The target is a STAS domain-containing protein from Rhizobiaceae.

Target sequence: MTADRKYKDVVKLPNSLVIKNMSEVHGIIHVRLTESPEITLEIPEDAEADLSFVQLVESARMDARAAGKTMRLASPATGSVLKVLKRGGFTDAQSAEDAQFWLHQEVRV

Starting nanobody, numbered sequentially along the chain: QLQLVESGGGLVQAGGSMRLSCAASRNSNIVVMGWHRQAPGKQRELVAKIVLGLIYYADSVKGRFTISRDNTKNTVYLQMNSLKVEDTAVYYCAASIFGNFRKYWGQGTQVTVSS

Co-folded model of the target and the binder:
Amino acid sequence: MTADRKYKDVVKLPNSLVIKNMSEVHGIIHVRLTESPEITLEIPEDAEADLSFVQLVESARMDARAAGKTMRLASPATGSVLKVLKRGGFTDAQSAEDAQFWLHQEVRV
Amino acid sequence: QLQLVESGGGLVQAGGSMRLSCAASRNSNIVVMGWHRQAPGKQRELVAKIVLGLIYYADSVKGRFTISRDNTKNTVYLQMNSLKVEDTAVYYCAASIFGNFRKYWGQGTQVTVSS
């Protein structure tokens, strides 16, 4: 057991982020939120995602906020995840908090 | 739609034992089941939970409390041994379903440990 806290804070997600694998993804995130006040999700660049992944992450964001915990992405959403976000309307410019979380973007001032 | 019904609370002397039960309605997609407690004037805190077969305990109850789940009955149990006055609280059953971190809560059951 090392003193390297970076590995405890980073949650490496599997490539399959679709509904049939969502039980695994749910469990992974839940365990790390239980253990740490702060987690960072690492989404593989070539991950395959559907709407269930975005909805899971959104519910986890709400749960973390209610518990006073911090959740972030290691990198802005790309590829399949980004396509799901756009298709589902999650990238609308009216939500500064969502734009920062998913896209690492500032909303214009 | 998910309903949680607790049973088993009451009054017990310090050093005693008590078993709590929580039955979930017919929802087969439960990912997390567990117990939280809230003592007077305190925030609600995790006691124990089961996440897809992985078991977690609060440090204050480790070695004294045992959580178990009967998936055929959608029921979670909390066996509480070596009870202390500090264990006095309202105990709440909690569950989350597949794909969503939202917690569903029971109405709670009072556990009172007298010295």

All structures and outcomes here are computed predictions, untested by experiment.

Variant F98Q on the binder; predicted affinity decreases relative to the starting design. In CDR3, F98 rests against target I19, M22 and S23, and with glutamine there the binder has no reliable placement. In this background, the ring's nonpolar contacts seem to help anchor the loop.

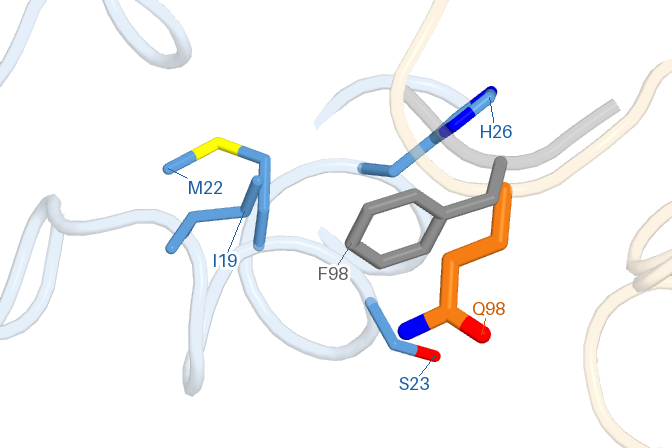
F98Q overlaid on the earlier pose, with the old side chain gray, the new one orange and target I19, M22, S23 and H26 blue. Here and below, any dashes link polar atoms that lie close in one sampled model; the text follows the consensus of the predictions, so the two can differ.

Looking at Y56T, F98L and N100R, the predicted binding verdict is unfavorable. The swaps remove the F98 ring and the CDR2 tyrosine lying against target V31 and T34, and add a charge near target H26, L56 and S59. The pose becomes uncertain, and no single swap can be blamed.

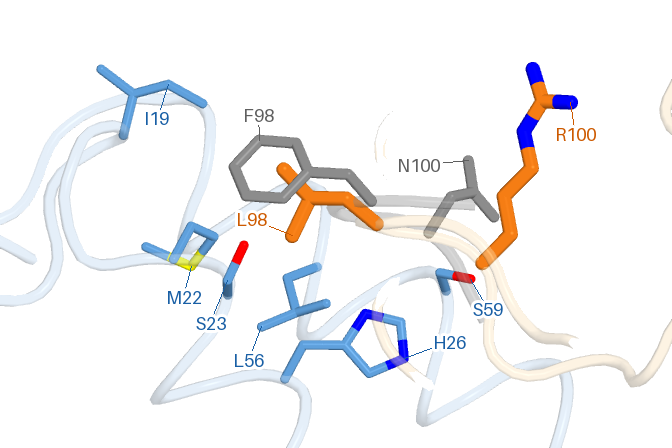
F98L and N100R beside target I19, M22, S23, H26, L56 and S59.

With the start still the running best, V32H, G99N and F101H lower predicted affinity. Beforehand, binder V32 in CDR1 meets target H30, the G99 backbone hydrogen-bonds to target H26, and F101 nestles among target H26, I29, H30, L56, S59, A60 and D63. No dependable pose remains. Histidine may be too polar to replace F101, though that swap is not isolated.

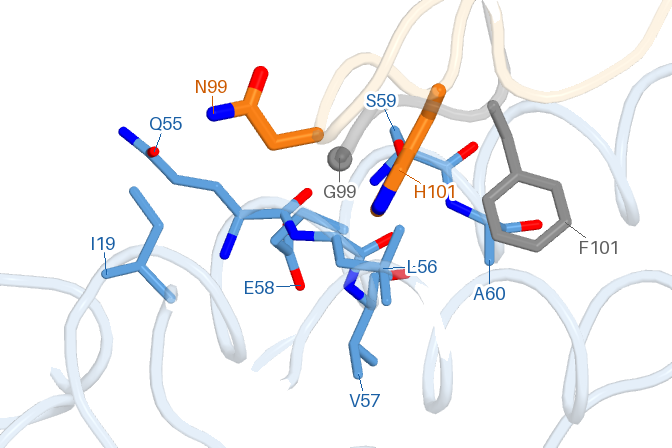
F101H and G99N overlaid on the earlier pose, with target I19 and Q55 through A60.

Variant L52N on the binder; predicted affinity increases relative to the running best. The CDR2 leucine only grazes target S23 and G27, whereas asparagine hydrogen-bonds to the S23 backbone. A short amide probably suits this polar spot better. L52N is carried forward.

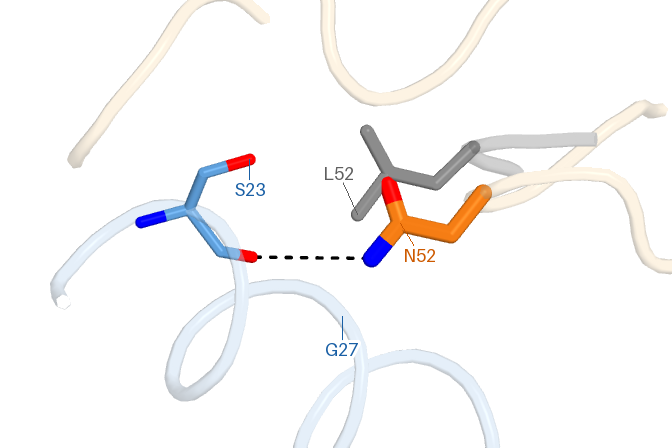
L52N beside target S23 and G27.

Looking at N100S, the computed binding verdict is unfavorable. Binder N100 lightly brushes target H26, L56 and S59, while serine makes a backbone hydrogen bond to H26. These contacts do not explain the decline.

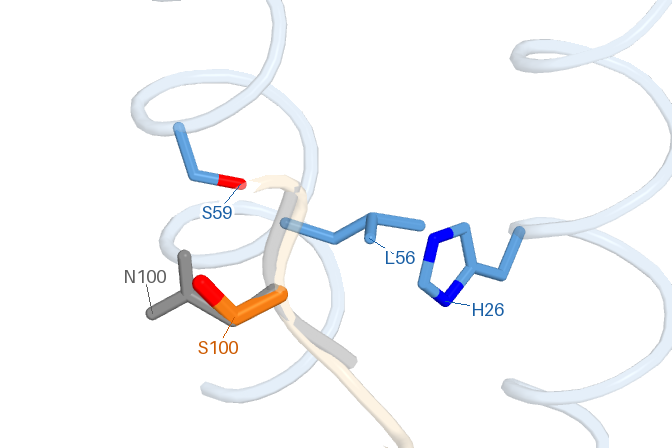
N100S beside target H26, L56 and S59.

Against the running best, V51I, Y56H and N100V sharply lower predicted affinity. Binder V51 sits against target H30 and V31, and Y56 now contacts target T34 and hydrogen-bonds to E35. The variant cannot be placed reliably. A shorter histidine might miss E35, or valine might disturb CDR3, but the effects are entangled.

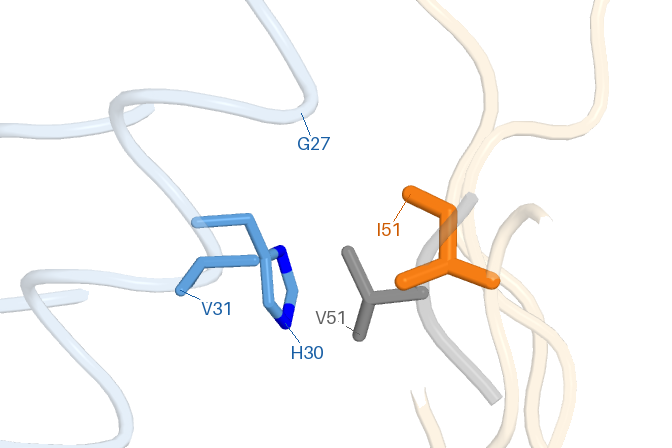
V51I overlaid on the earlier pose, with target G27, H30 and V31.

Variant V31Y on the binder; modelled affinity decreases relative to the running best. The CDR1 valine lies against target H26, whereas tyrosine meets target Q55 in a different binding pose. The ring may be too bulky for the original arrangement.

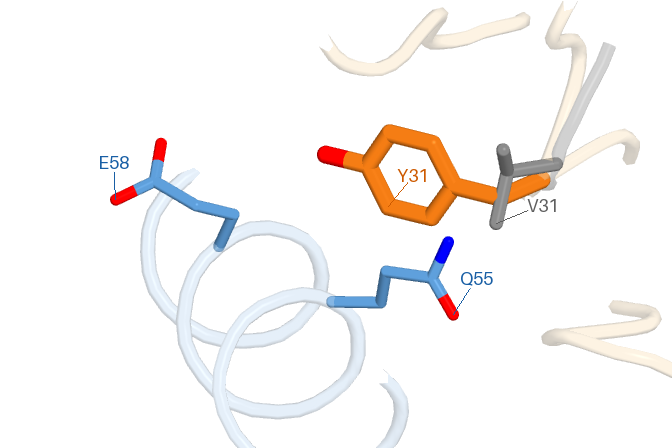
V31Y with the old binder overlaid on the new pose, beside target Q55 and E58.

Looking at S96V, F98P and N100D, the predicted binding verdict is strongly unfavorable. Binder S96 and N100 only skim the target around H26, so F98 supplies the main contacts at stake. No trustworthy pose emerges. Proline removes the ring and constrains the backbone, which could distort CDR3, but either other swap may contribute.

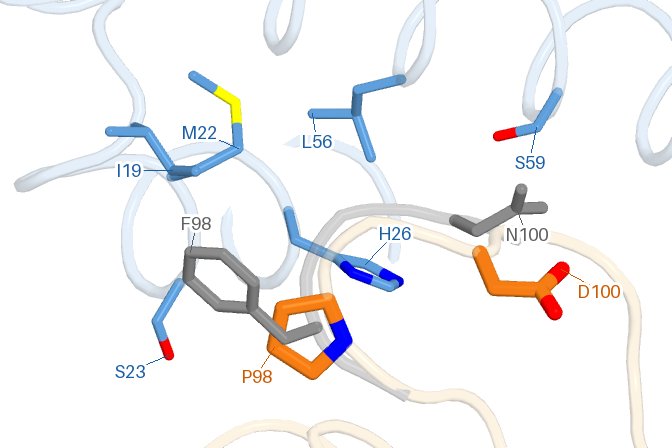
F98P and N100D overlaid on the earlier pose, with target I19, M22, S23, H26, L56 and S59.

With the running best as the baseline, V51I alone keeps predicted affinity about level. Isoleucine retains the contacts with target H30 and V31 and adds G27, to no clear benefit. This suggests that V51I did not by itself cause the earlier triple swap's drop. The running best keeps valine.

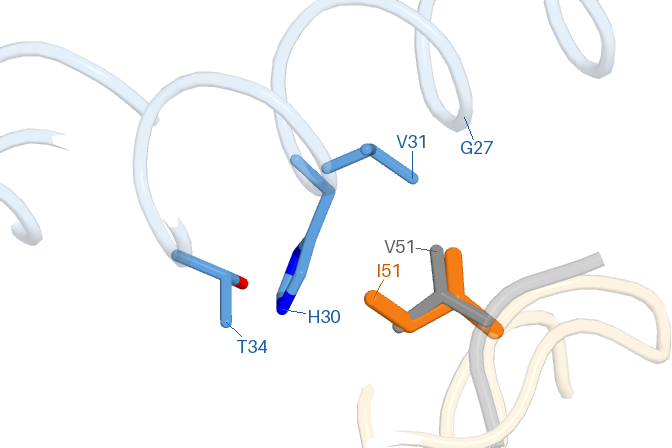
V51I beside target G27, H30, V31 and T34.

Variant L54F, R102E and K103N on the binder; predicted affinity falls far below the running best. Binder L54 in CDR2 touches target V31, R102 has no stable partner, and K103 in CDR3 forms a salt bridge with target D63. The new pose is uncertain. Removing two positive charges and adding a negative one plausibly disfavors the approach to D63, though the larger F54 could also matter.

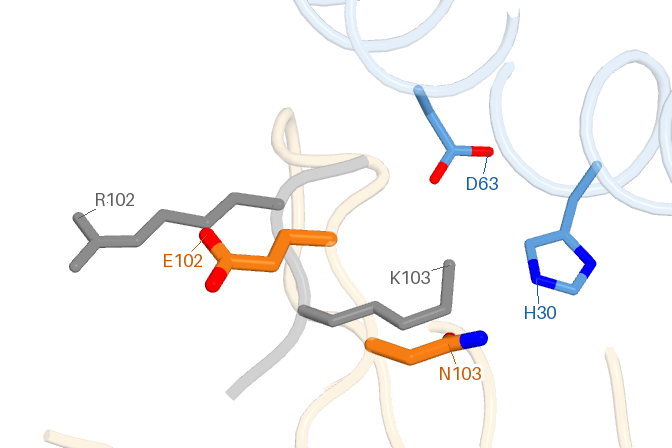
K103N and R102E with target H30 and D63.

Looking at Y56K, F101Q and K103H, the computed binding verdict is strongly unfavorable. The swaps replace the tyrosine bonded to target E35, the ring seated between target helices and the lysine paired with target D63. The binder finds no convincing placement, perhaps because several anchors go at once.

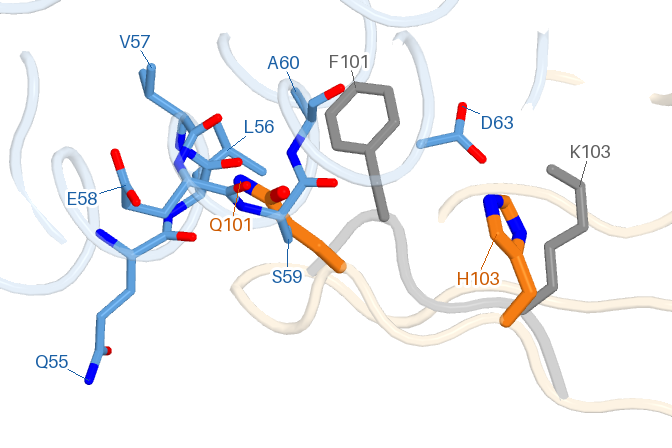
F101Q and K103H overlaid on the earlier pose, with target Q55 through A60 and D63.

Compared with the running best, V51L greatly lowers predicted affinity. Valine's fit against target H30 and V31 gives way to an unreliable pose. Since isoleucine is tolerated and has the same size as leucine, shape is the likely reason: this position seems to prefer branching at the beta carbon.

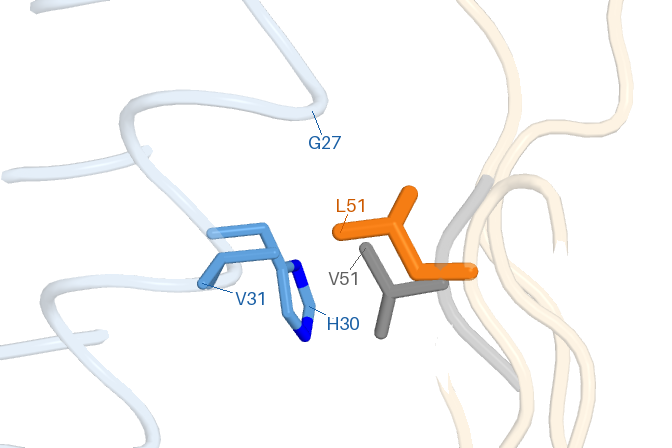
V51L overlaid on the earlier pose, with target G27, H30 and V31.

Variant K103Y on the binder; expected affinity decreases steeply relative to the running best. Tyrosine cannot reproduce lysine's salt bridge to target D63, and no pose is well supported. This single swap suggests that the charge pair matters, although the ring's bulk may add to the cost.

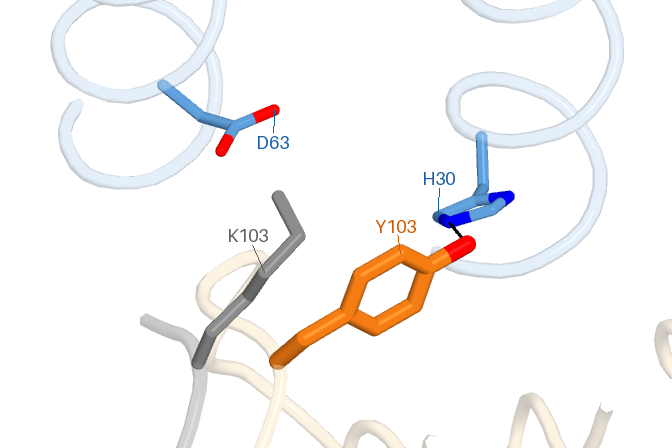
K103Y with target H30 and D63.

Looking at V32A, G99H and R102G, the predicted binding verdict is favorable. Locally, contacts are sparse: A32 hardly reaches target H30, H99 trades glycine's backbone bond for glancing contact with target M22, H26, L56 and S59, and G102 grazes target S59. Elsewhere, binder V31 gains contact with target S23, and the backbones of binder I97 and F98 gain hydrogen bonds to target H26. CDR3 may be settling differently, though no one swap can take the credit. All three enter the running best.

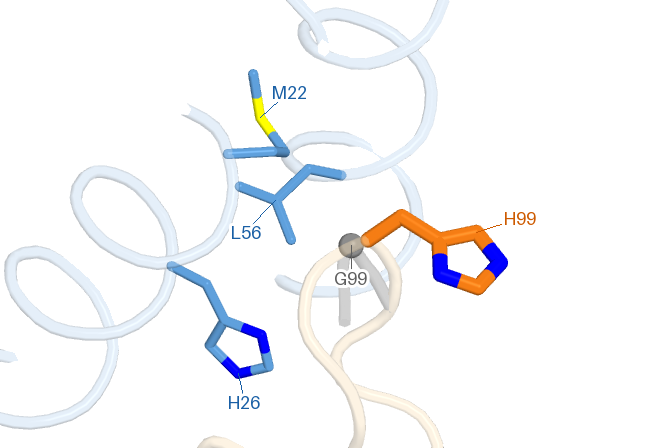
G99H beside target M22, H26 and L56.

With this new running best as the baseline, A32E greatly lowers predicted affinity. Alanine makes only faint contact with target H30, and glutamate leaves the binder without a reliable pose. A longer, charged side chain is probably hard to bury here.

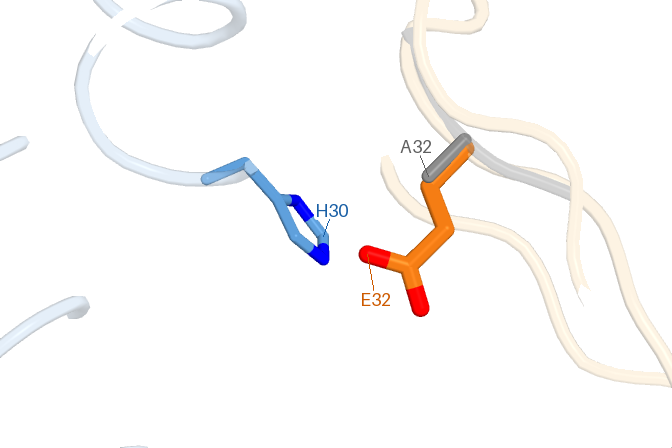
A32E overlaid on the earlier pose, with target H30.

Variant A32V, F98Q and H99G on the binder; predicted affinity increases relative to the running best. V32 regains its fit against target H30 and G99 its backbone bond to target H26, while the H26 bonds from binder positions 97 and 98 disappear. Q98 gives up target I19, stays against M22 and S23, and hydrogen-bonds to the S23 backbone. All three swaps are kept. F98Q alone is unfavorable in the starting design, so either its effect depends on its surroundings or the two reversions outweigh its cost.

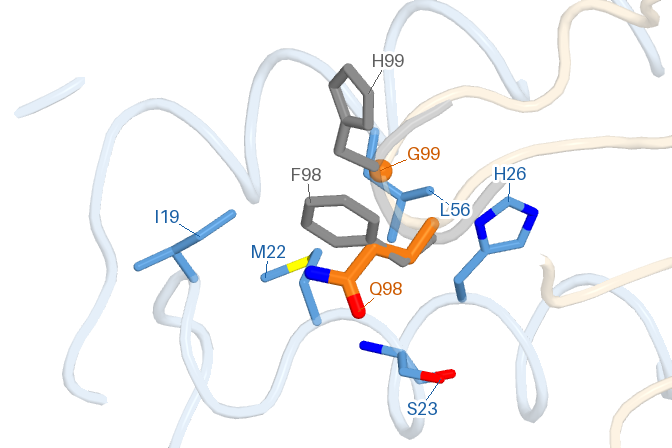
F98Q and H99G beside target I19, M22, S23, H26 and L56.

This variant is the overall best. It differs from the start by L52N, F98Q and R102G, has a confidently modelled interface and is predicted to bind far better.

Final sequence: QLQLVESGGGLVQAGGSMRLSCAASRNSNIVVMGWHRQAPGKQRELVAKIVNGLIYYADSVKGRFTISRDNTKNTVYLQMNSLKVEDTAVYYCAASIQGNFGKYWGQGTQVTVSS

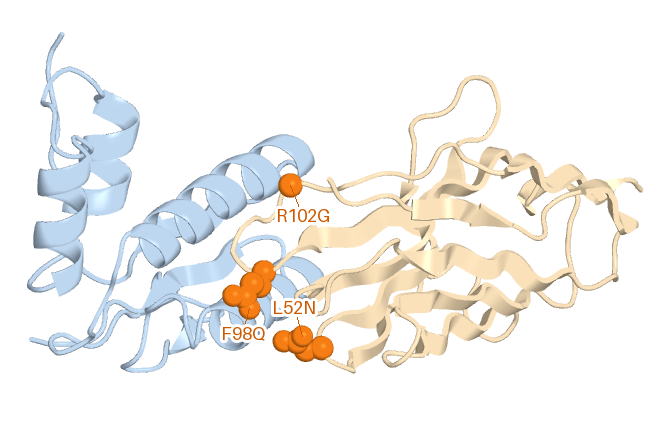
The final complex, with the target pale blue, the binder pale orange and side chains that differ from the start as orange spheres.

The predictions favor a binder that covers the target's helical face with close nonpolar contacts and a few well-placed polar bonds. In CDR3, that means a positive K103 for target D63 and an aromatic F101 between the helices bearing target H26 and L56, although F101 is only ever swapped alongside other residues. Binder G99 offers its backbone to target H26. Position 98 covers target M22 and S23 with phenylalanine or, in the presence of N52 and G102, glutamine.

In CDR2, the favored design has a beta-branched residue at 51, a short amide at 52 for the target S23 backbone, and L54 against target V31. It also retains K49, hydrogen-bonded to target H30 and T34, and Y56, hydrogen-bonded to target E35. In CDR1, compact valines at 31 and 32 meet target H26 and H30. The predictions argue against a bulky ring at binder position 31, glutamate at 32, leucine at 51, serine at 100 and loss of the positive charge at 103.